# Swapping residues in a nanobody against a DUF86 protein

The target is a DUF86 domain-containing protein: MSPRERQRLQDILVAIAVIRSHLERGDLNDGLVVDAVRVRLIEIGQAVKALPQELLAQEPALPWAQIAGMRDRLAHRYFDASHAILAATVNEDLPILEAAVGRLERIVADAAVWPRP

The starting nanobody, numbered sequentially along its chain: EVQLVESGGGVVQPGGSLRLSCAASGFTFSSYTMYWYRQAAGIERELIASITSGGYTYYVDSVKGRFTISRDNSENTMYLQMNSLRAEDTGLYYCARLDPLKFLDDDRKMYWGQGTLVTVSS

Structure prediction before any mutation:
Amino acid sequence: MSPRERQRLQDILVAIAVIRSHLERGDLNDGLVVDAVRVRLIEIGQAVKALPQELLAQEPALPWAQIAGMRDRLAHRYFDASHAILAATVNEDLPILEAAVGRLERIVADAAVWPRP
Amino acid sequence: EVQLVESGGGVVQPGGSLRLSCAASGFTFSSYTMYWYRQAAGIERELIASITSGGYTYYVDSVKGRFTISRDNSENTMYLQMNSLRAEDTGLYYCARLDPLKFLDDDRKMYWGQGTLVTVSS
Repeated sequence: MSPRERQRLQDILVAIAVIRSHLERGDLNDGLVVDAVRVRLIEIGQAVKALPQELLAQEPALPWAQIAGMRDRLAHRYFDASHAILAATVNEDLPILEAAVGRLERIVADAAVWPRP
Repeated sequence: EVQLVESGGGVVQPGGSLRLSCAASGFTFSSYTMYWYRQAAGIERELIASITSGGYTYYVDSVKGRFTISRDNSENTMYLQMNSLRAEDTGLYYCARLDPLKFLDDDRKMYWGQGTLVTVSS
């Protein structure tokens, strides 16, 4: 349980770091960069979907349902019409998610110090 | 409250230039990606350019090489320098920013200005 939760949290942080790396080498003008960013956002959505609601409730300011739903939205053909939404997501929202996930990692790490149920 | 006020529109001949401004207030301007949209008669608003908090830019193909987006975070102002204007550039130009923390939600709200009119007369 706890190791799987930690891995899902780490998957989110790695995906955010990879997005940041893509945007350092290219930008959302480049279709290859956009496609790579889409893959990372799908991975973030999948990882959040796999996390227990009780853990996510520790960070109630985050819209976890919307984050978990990114995979389904990104498969929709209307994704191209959402450049502004994609840009705001990666440049504004992801740093806030990153900080929240870091706090959740500490919660999971502290729980691993005590006997597990 | 979030306020965005566009200015600098006018009537210009084809091949001419205009510089649009967007004065922002009511939020931490330097932290937001900012957008220019335009709306021609009978057409939905279309994104034409954006600029991140760090100054990275995006342009649609139809304006690439002719338009330059920029920002001055100390003045809470975004600009659009429009050169080599064409008749198809005629429309209402809006600056915009998005609601924070909505991710890819289709209901994510855009905050718009009132727009500034650009007319390129042939």

All structures and binding outcomes here are computer predictions, not measurements.

Mutant 1. The nanobody takes Thr52Val and Phe103Trp. Thr52, in CDR2, rests on target Asn91, while Phe103, in CDR3, nestles among target Pro63, Ile67, Met70, Thr89, Asp93 and Leu97. For this pair, the model expects binding to fall sharply. No reliable complex emerges. Tryptophan may be too bulky for the pocket, though either swap could be responsible.

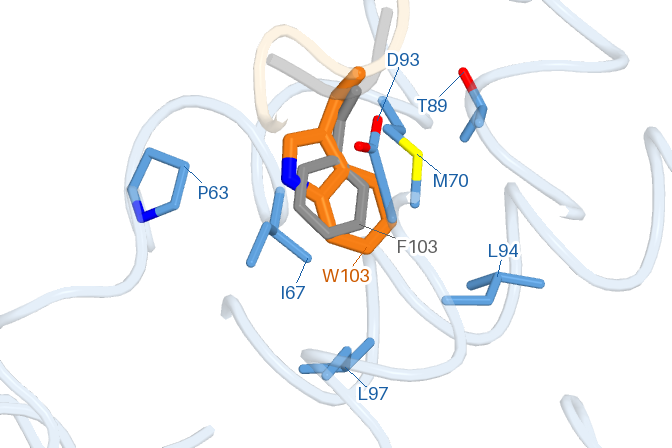
Phe103Trp among target Pro63, Ile67, Met70 and Leu97, with the old side chain gray, the new one orange and target residues blue. Each close-up shows one of several predicted models, with close polar atoms joined by dashes; the text goes by what most predictions agree on, which may be fewer bonds.

Mutant 2. Ser31Thr alters a CDR1 residue that grazes target Glu92, and Asp106Glu a CDR3 residue with no steady partner. Under these swaps, the predicted interaction is essentially unaffected. Glu106 forms a salt bridge with target Arg73, but the starting design stays in place.

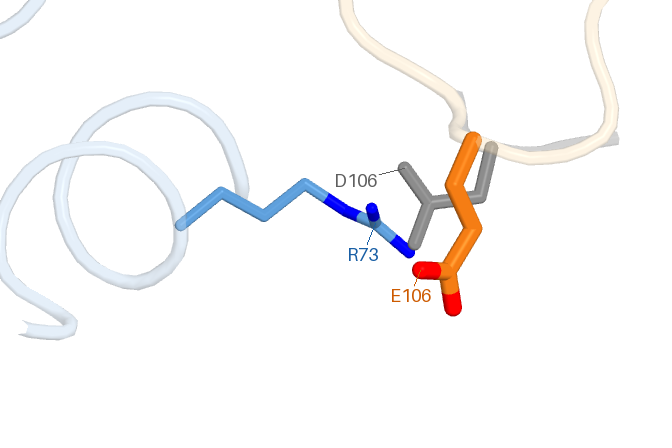
Asp106Glu beside target Arg73.

Mutant 3. Asp107Asn removes a charge from a CDR3 residue that makes no lasting target contact. With it, the nanobody is predicted to bind far less readily. Binder Arg108 loses its hydrogen bond to target Thr89, and binder Leu101 and Asp105 lose some packing, so Asp107 may help shape the loop in this design.

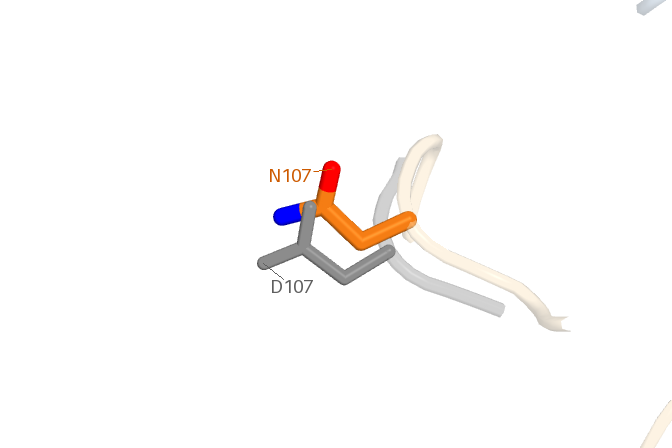
Asp107Asn, with no target residue close enough to draw.

Mutant 4. Thr52Lys replaces the threonine against target Asn91, and Phe103Trp again enlarges the ring beside target Ile67 and Met70. The model expects binding to drop steeply and cannot place the nanobody with confidence. Tryptophan is the suspect shared with mutant 1, but it is not tested alone.

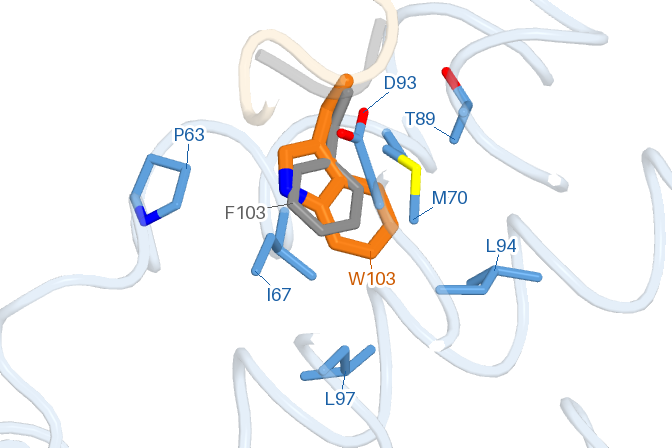
Phe103Trp with target Ile67, Met70, Thr89 and Asp93.

Mutant 5. Phe103Leu shrinks that same ring, and Leu104Arg replaces its neighbour, which lies against target Met70, Leu74 and Thr89. Under this variant, the modelled interaction is strongly disfavoured, with no dependable pose. An underfilled pocket or a charge on a greasy surface could each explain it.

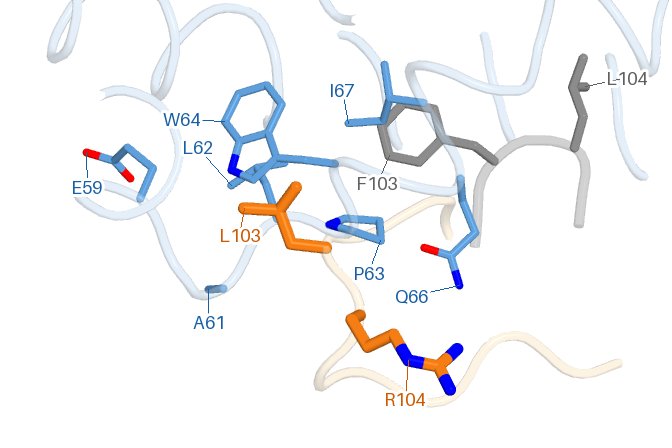
Phe103Leu and Leu104Arg laid onto the earlier design's pose, near target Pro63, Trp64, Gln66 and Ile67.

Mutant 6. Leu104Glu changes only the leucine that touches target Met70, Leu74 and Thr89. The nanobody is now predicted to bind much less readily, and its position becomes uncertain. This patch probably needs a nonpolar partner, since burying a charge means stripping away its water. That would fit the arginine result too.

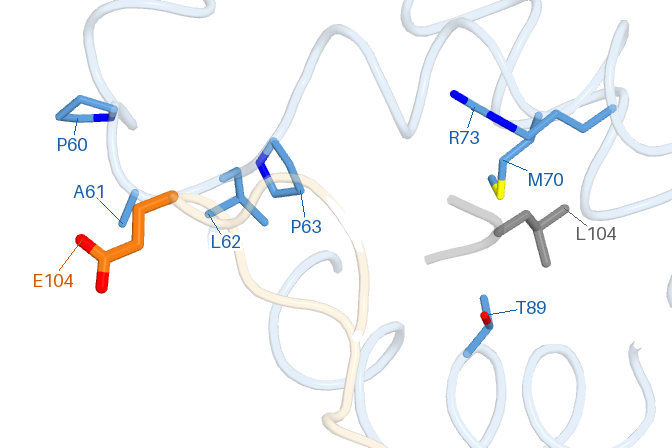
Leu104Glu laid onto the earlier design's pose, near target Met70, Arg73 and Thr89.

Mutant 7. Asp99Pro and Lys102Leu both lie in CDR3, where Asp99 has no steady target contact and Lys102 only brushes target Gln66 and Asp93. For these swaps, the model expects a large fall in binding and finds no convincing complex. Proline may distort the loop, although the lost lysine could also matter.

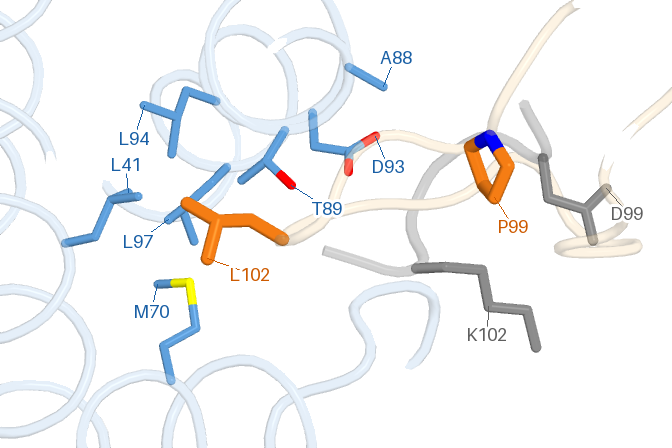
Asp99Pro and Lys102Leu laid onto the earlier design's pose, near target Met70, Thr89 and Asp93.

Mutant 8. Tyr32Asp changes a CDR1 residue that skims target Glu92, and Ser50Tyr a CDR2 residue hydrogen-bonded to target His83. Under this pair, the predicted interaction is favoured, making this the best design so far. Tyr50 keeps the bond and packs against target His83 and Ala87, while binder Thr33 and Ser53 gain contacts with Glu92. The ring plausibly fills space that serine leaves empty, but neither swap is isolated.

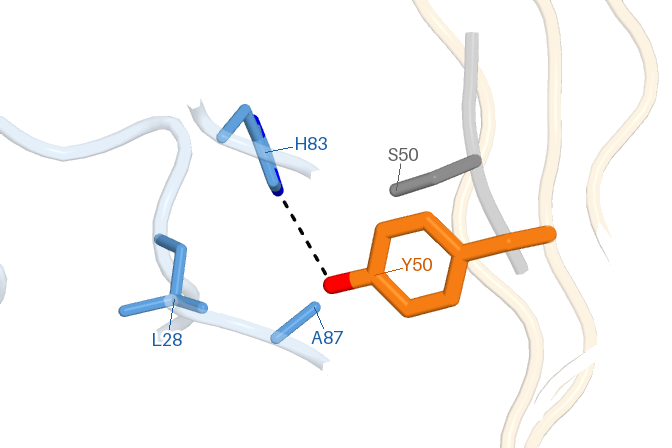
Ser50Tyr with target Leu28, His83 and Ala87.

Mutant 9. Thr33Arg replaces a CDR1 residue that hydrogen-bonds to target Glu92, and Tyr50Leu replaces the new ring on target His83 and Ala87. With both, the nanobody is expected to bind far less readily, and no trustworthy pose remains. Arginine may be too long despite its complementary charge, or leucine may stand in poorly for the ring.

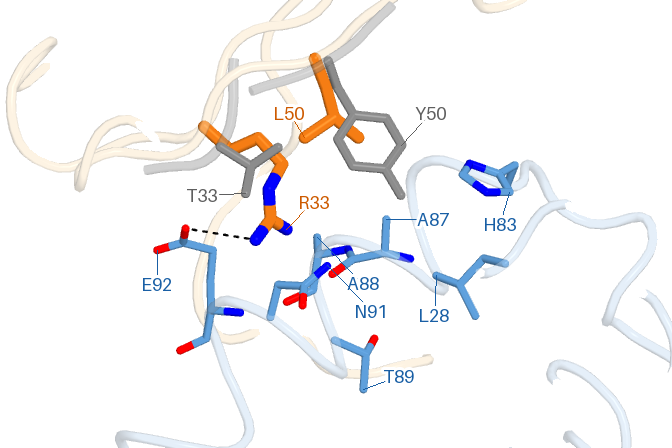
Thr33Arg and Tyr50Leu with target His83, Ala87 and Glu92.

Mutant 10. Asp32Tyr restores the tyrosine at the edge of target Glu92, and Asp99Glu lengthens a side chain with no steady target partner. The model expects binding to rise, and both swaps carry forward. Neither residue gains a contact, and binder Tyr50 and Ser53 lose their hydrogen bonds to the target, so the contacts do not explain the gain. Removing a negative charge near Glu92 may help.

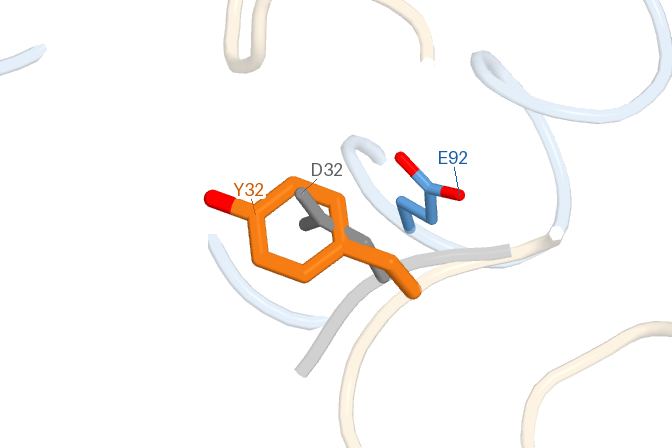
Asp32Tyr beside target Glu92.

Mutant 11. Asp107Asn returns, still at a position without lasting target contact. This time the predicted interaction is about the same, and the swap is not kept. Binder Asp106 loses a salt bridge to target Arg73. The contrast with mutant 3 suggests that the need for Asp107 depends on the rest of the binder, which now has Tyr50 and Glu99.

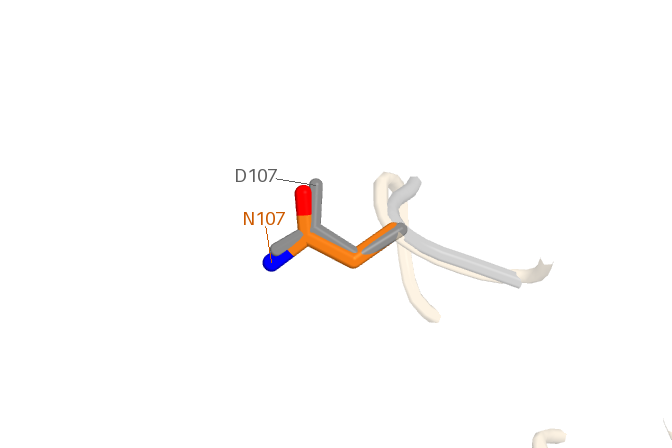
Asp107Asn, with no target residue within drawing range.

Mutant 12. Arg108Tyr replaces the CDR3 arginine that hydrogen-bonds to target Thr89 and pairs with target Asp93. The nanobody is now predicted to bind far less readily. Tyr108 leans on target Ile85 instead, and binder Phe103 loses its hold on Thr89. New contacts elsewhere apparently cannot make up for the lost polar network.

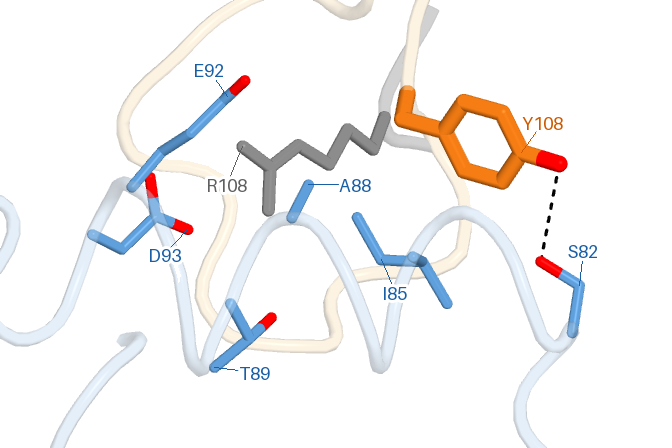
Arg108Tyr with target Ile85, Thr89, Glu92 and Asp93.

Mutant 13. Thr33Val trades a hydroxyl for a methyl where threonine hydrogen-bonds to target Glu92. For this swap, the model expects binding to rise, giving a new best design so far. Val33 keeps the backbone bond and packs against Glu92, which also gains packing from binder Tyr32 and a salt bridge from Arg108. Binder Tyr50 regains its bond to target His83. A compact, branched shape seems to matter more than the hydroxyl.

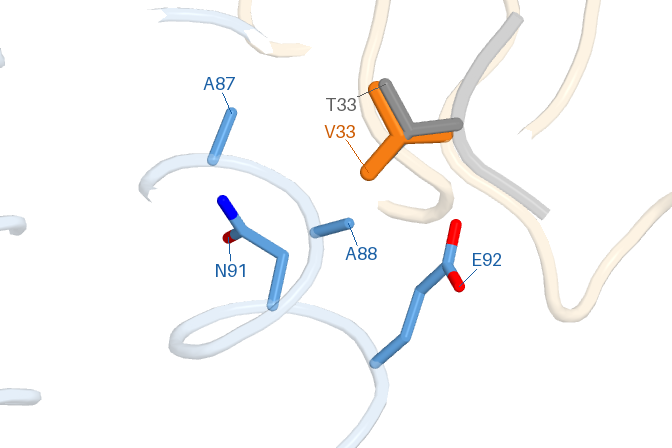
Thr33Val with target Ala87, Ala88, Asn91 and Glu92.

Mutant 14. Tyr56Asn removes a CDR2 ring with no steady target contact. Under this variant, the computed interaction is largely unaffected, and Tyr56 stays. Binder Tyr50 loses touch with target His83, while Asn56 finds no partner, suggesting a peripheral position.

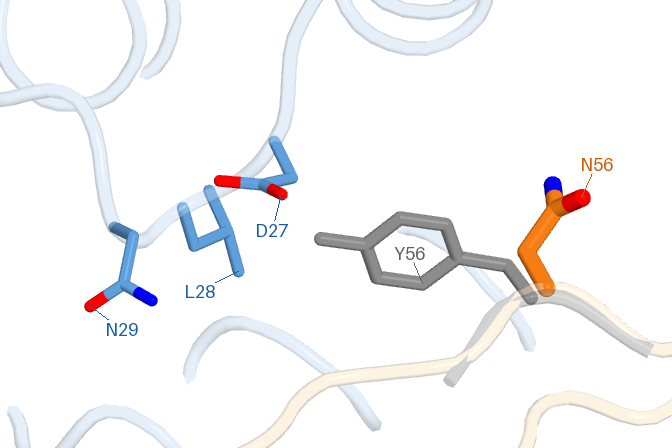
Tyr56Asn near target Asp27, Leu28 and Asn29.

Mutant 15. Asp106Glu lengthens the acid paired with target Arg73, and Met110Arg changes a CDR3 residue that grazes target Ala84. The nanobody is predicted to bind about as before, and neither swap is kept. Glu106 trades the salt bridge for packing against target Phe79, while Arg110 only skims the surface.

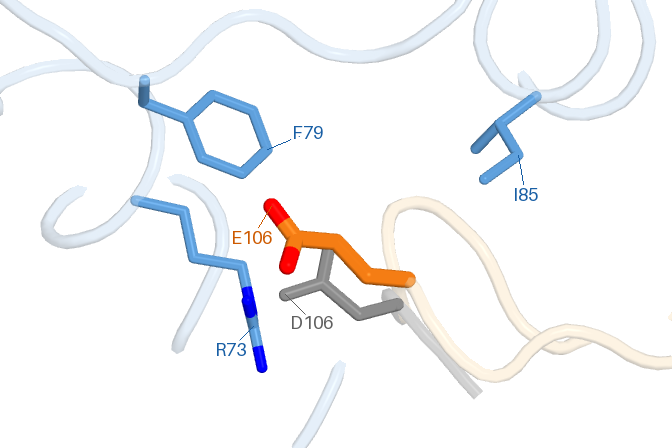
Asp106Glu with target Arg73, Phe79 and Ile85.

Mutant 16. Asp106Glu now comes alone, again replacing the partner of target Arg73. The model expects binding to hold, so Asp106 stays. Glu106 merely brushes target Arg73 and Phe79, and binder Leu104 gains a backbone hydrogen bond to Arg73. The salt bridge seems to be worth little, perhaps because water competes for it.

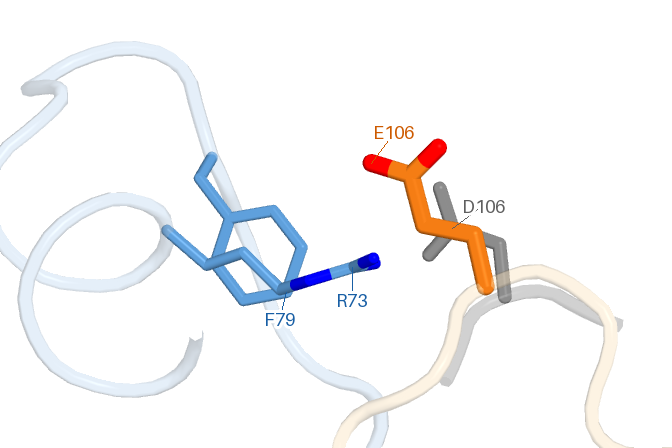
Asp106Glu with target Arg73 and Phe79.

Mutant 17. Tyr35Phe removes a CDR1 hydroxyl bonded to the backbone of target Ala84, and Arg108Ile removes the arginine linking target Thr89, Glu92 and Asp93. Under these swaps, the predicted interaction is strongly disfavoured. Phe35 still rests on Ala84 and Ile108 meets target Ile85, but their polar bonds are gone. Mutant 12 suggests that losing arginine could suffice, leaving the hydroxyl's share unknown.

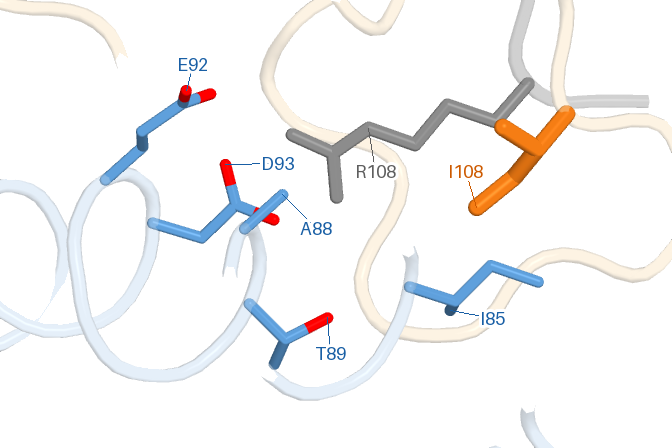
Arg108Ile with target Ile85, Thr89, Glu92 and Asp93.

Mutant 18. Leu101Phe enlarges a CDR3 residue that touches target Ile96 and bonds through its backbone to target Asp93. Met110Ile accompanies it, at the fringe of target Ala84. With both, the nanobody is predicted to bind less readily. Phe101 keeps leucine's contacts, Ile110 makes no steady ones, and binder Tyr50 loses its bond to target His83. That bond also disappears harmlessly in other mutants, so the cause is unclear.

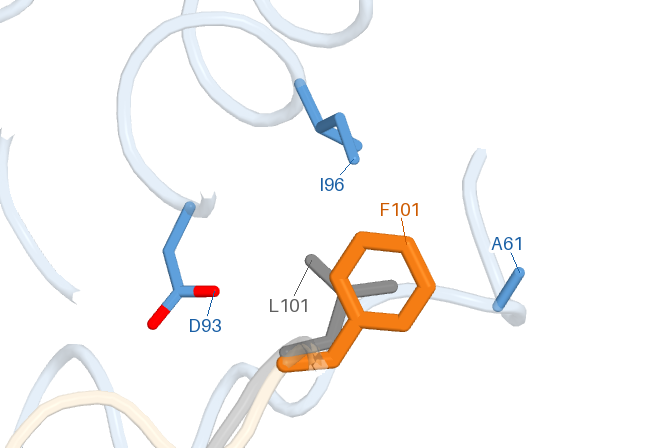
Leu101Phe with target Ala61, Asp93 and Ile96.

Mutant 19. Tyr59Phe takes the hydroxyl from a CDR2 residue that just reaches target Asn29. For this swap, the model expects binding to hold, and it is not carried forward. Phe59 makes the same glancing contact, so the hydroxyl probably adds little.

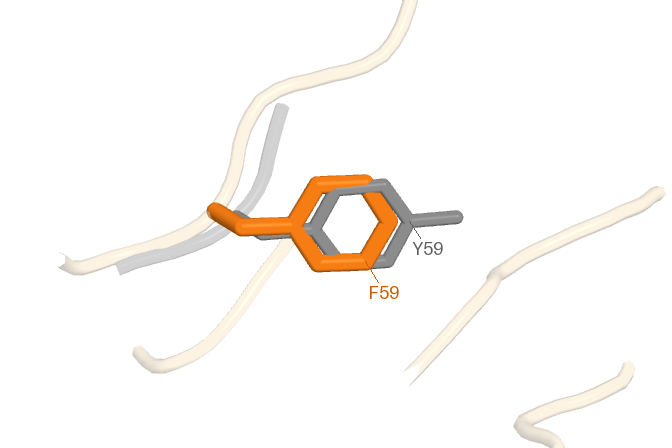
Tyr59Phe, with no target residue near enough to show.

The best design overall carries Thr33Val, Ser50Tyr and Asp99Glu. Its interface is modelled with confidence, and it is predicted to bind far better than the start.

Its sequence: EVQLVESGGGVVQPGGSLRLSCAASGFTFSSYVMYWYRQAAGIERELIAYITSGGYTYYVDSVKGRFTISRDNSENTMYLQMNSLRAEDTGLYYCARLEPLKFLDDDRKMYWGQGTLVTVSS

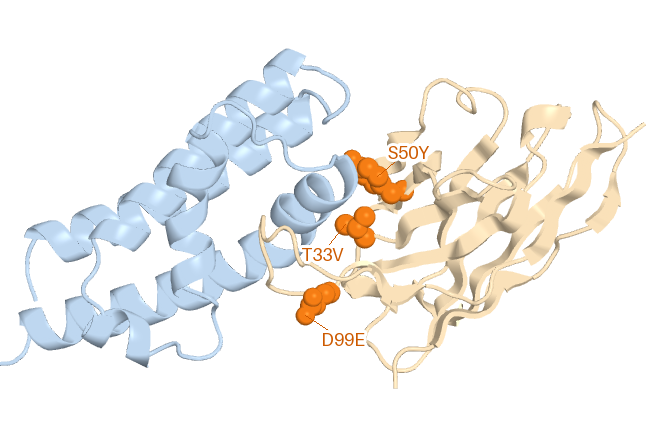
The whole final complex, with the target pale blue, the binder pale orange and the side chains that differ from the start as orange spheres.

So what does this target want? The predictions favour a CDR3 that lays nonpolar side chains on its helices: binder Phe103 among target Ile67, Met70 and Leu97, Leu104 on target Met70 and Leu74, and Leu98 and Leu101 alongside. They also favour arginine at binder position 108, tying together target Thr89, Glu92 and Asp93. In the other loops, the preferred design sets a compact Val33 against target Glu92, Tyr35 on target Ala84, and an aromatic Tyr50 over target His83 and Ala87.

Binder positions 31, 56, 59 and 106 tolerate the swaps tried, while 107 depends on context. The clearest things to avoid are a charge at 104 and an uncharged replacement for Arg108. Resizing Phe103, proline at 99, arginine at 33 and phenylalanine at 101 also look unfavourable, though each appears only alongside another swap.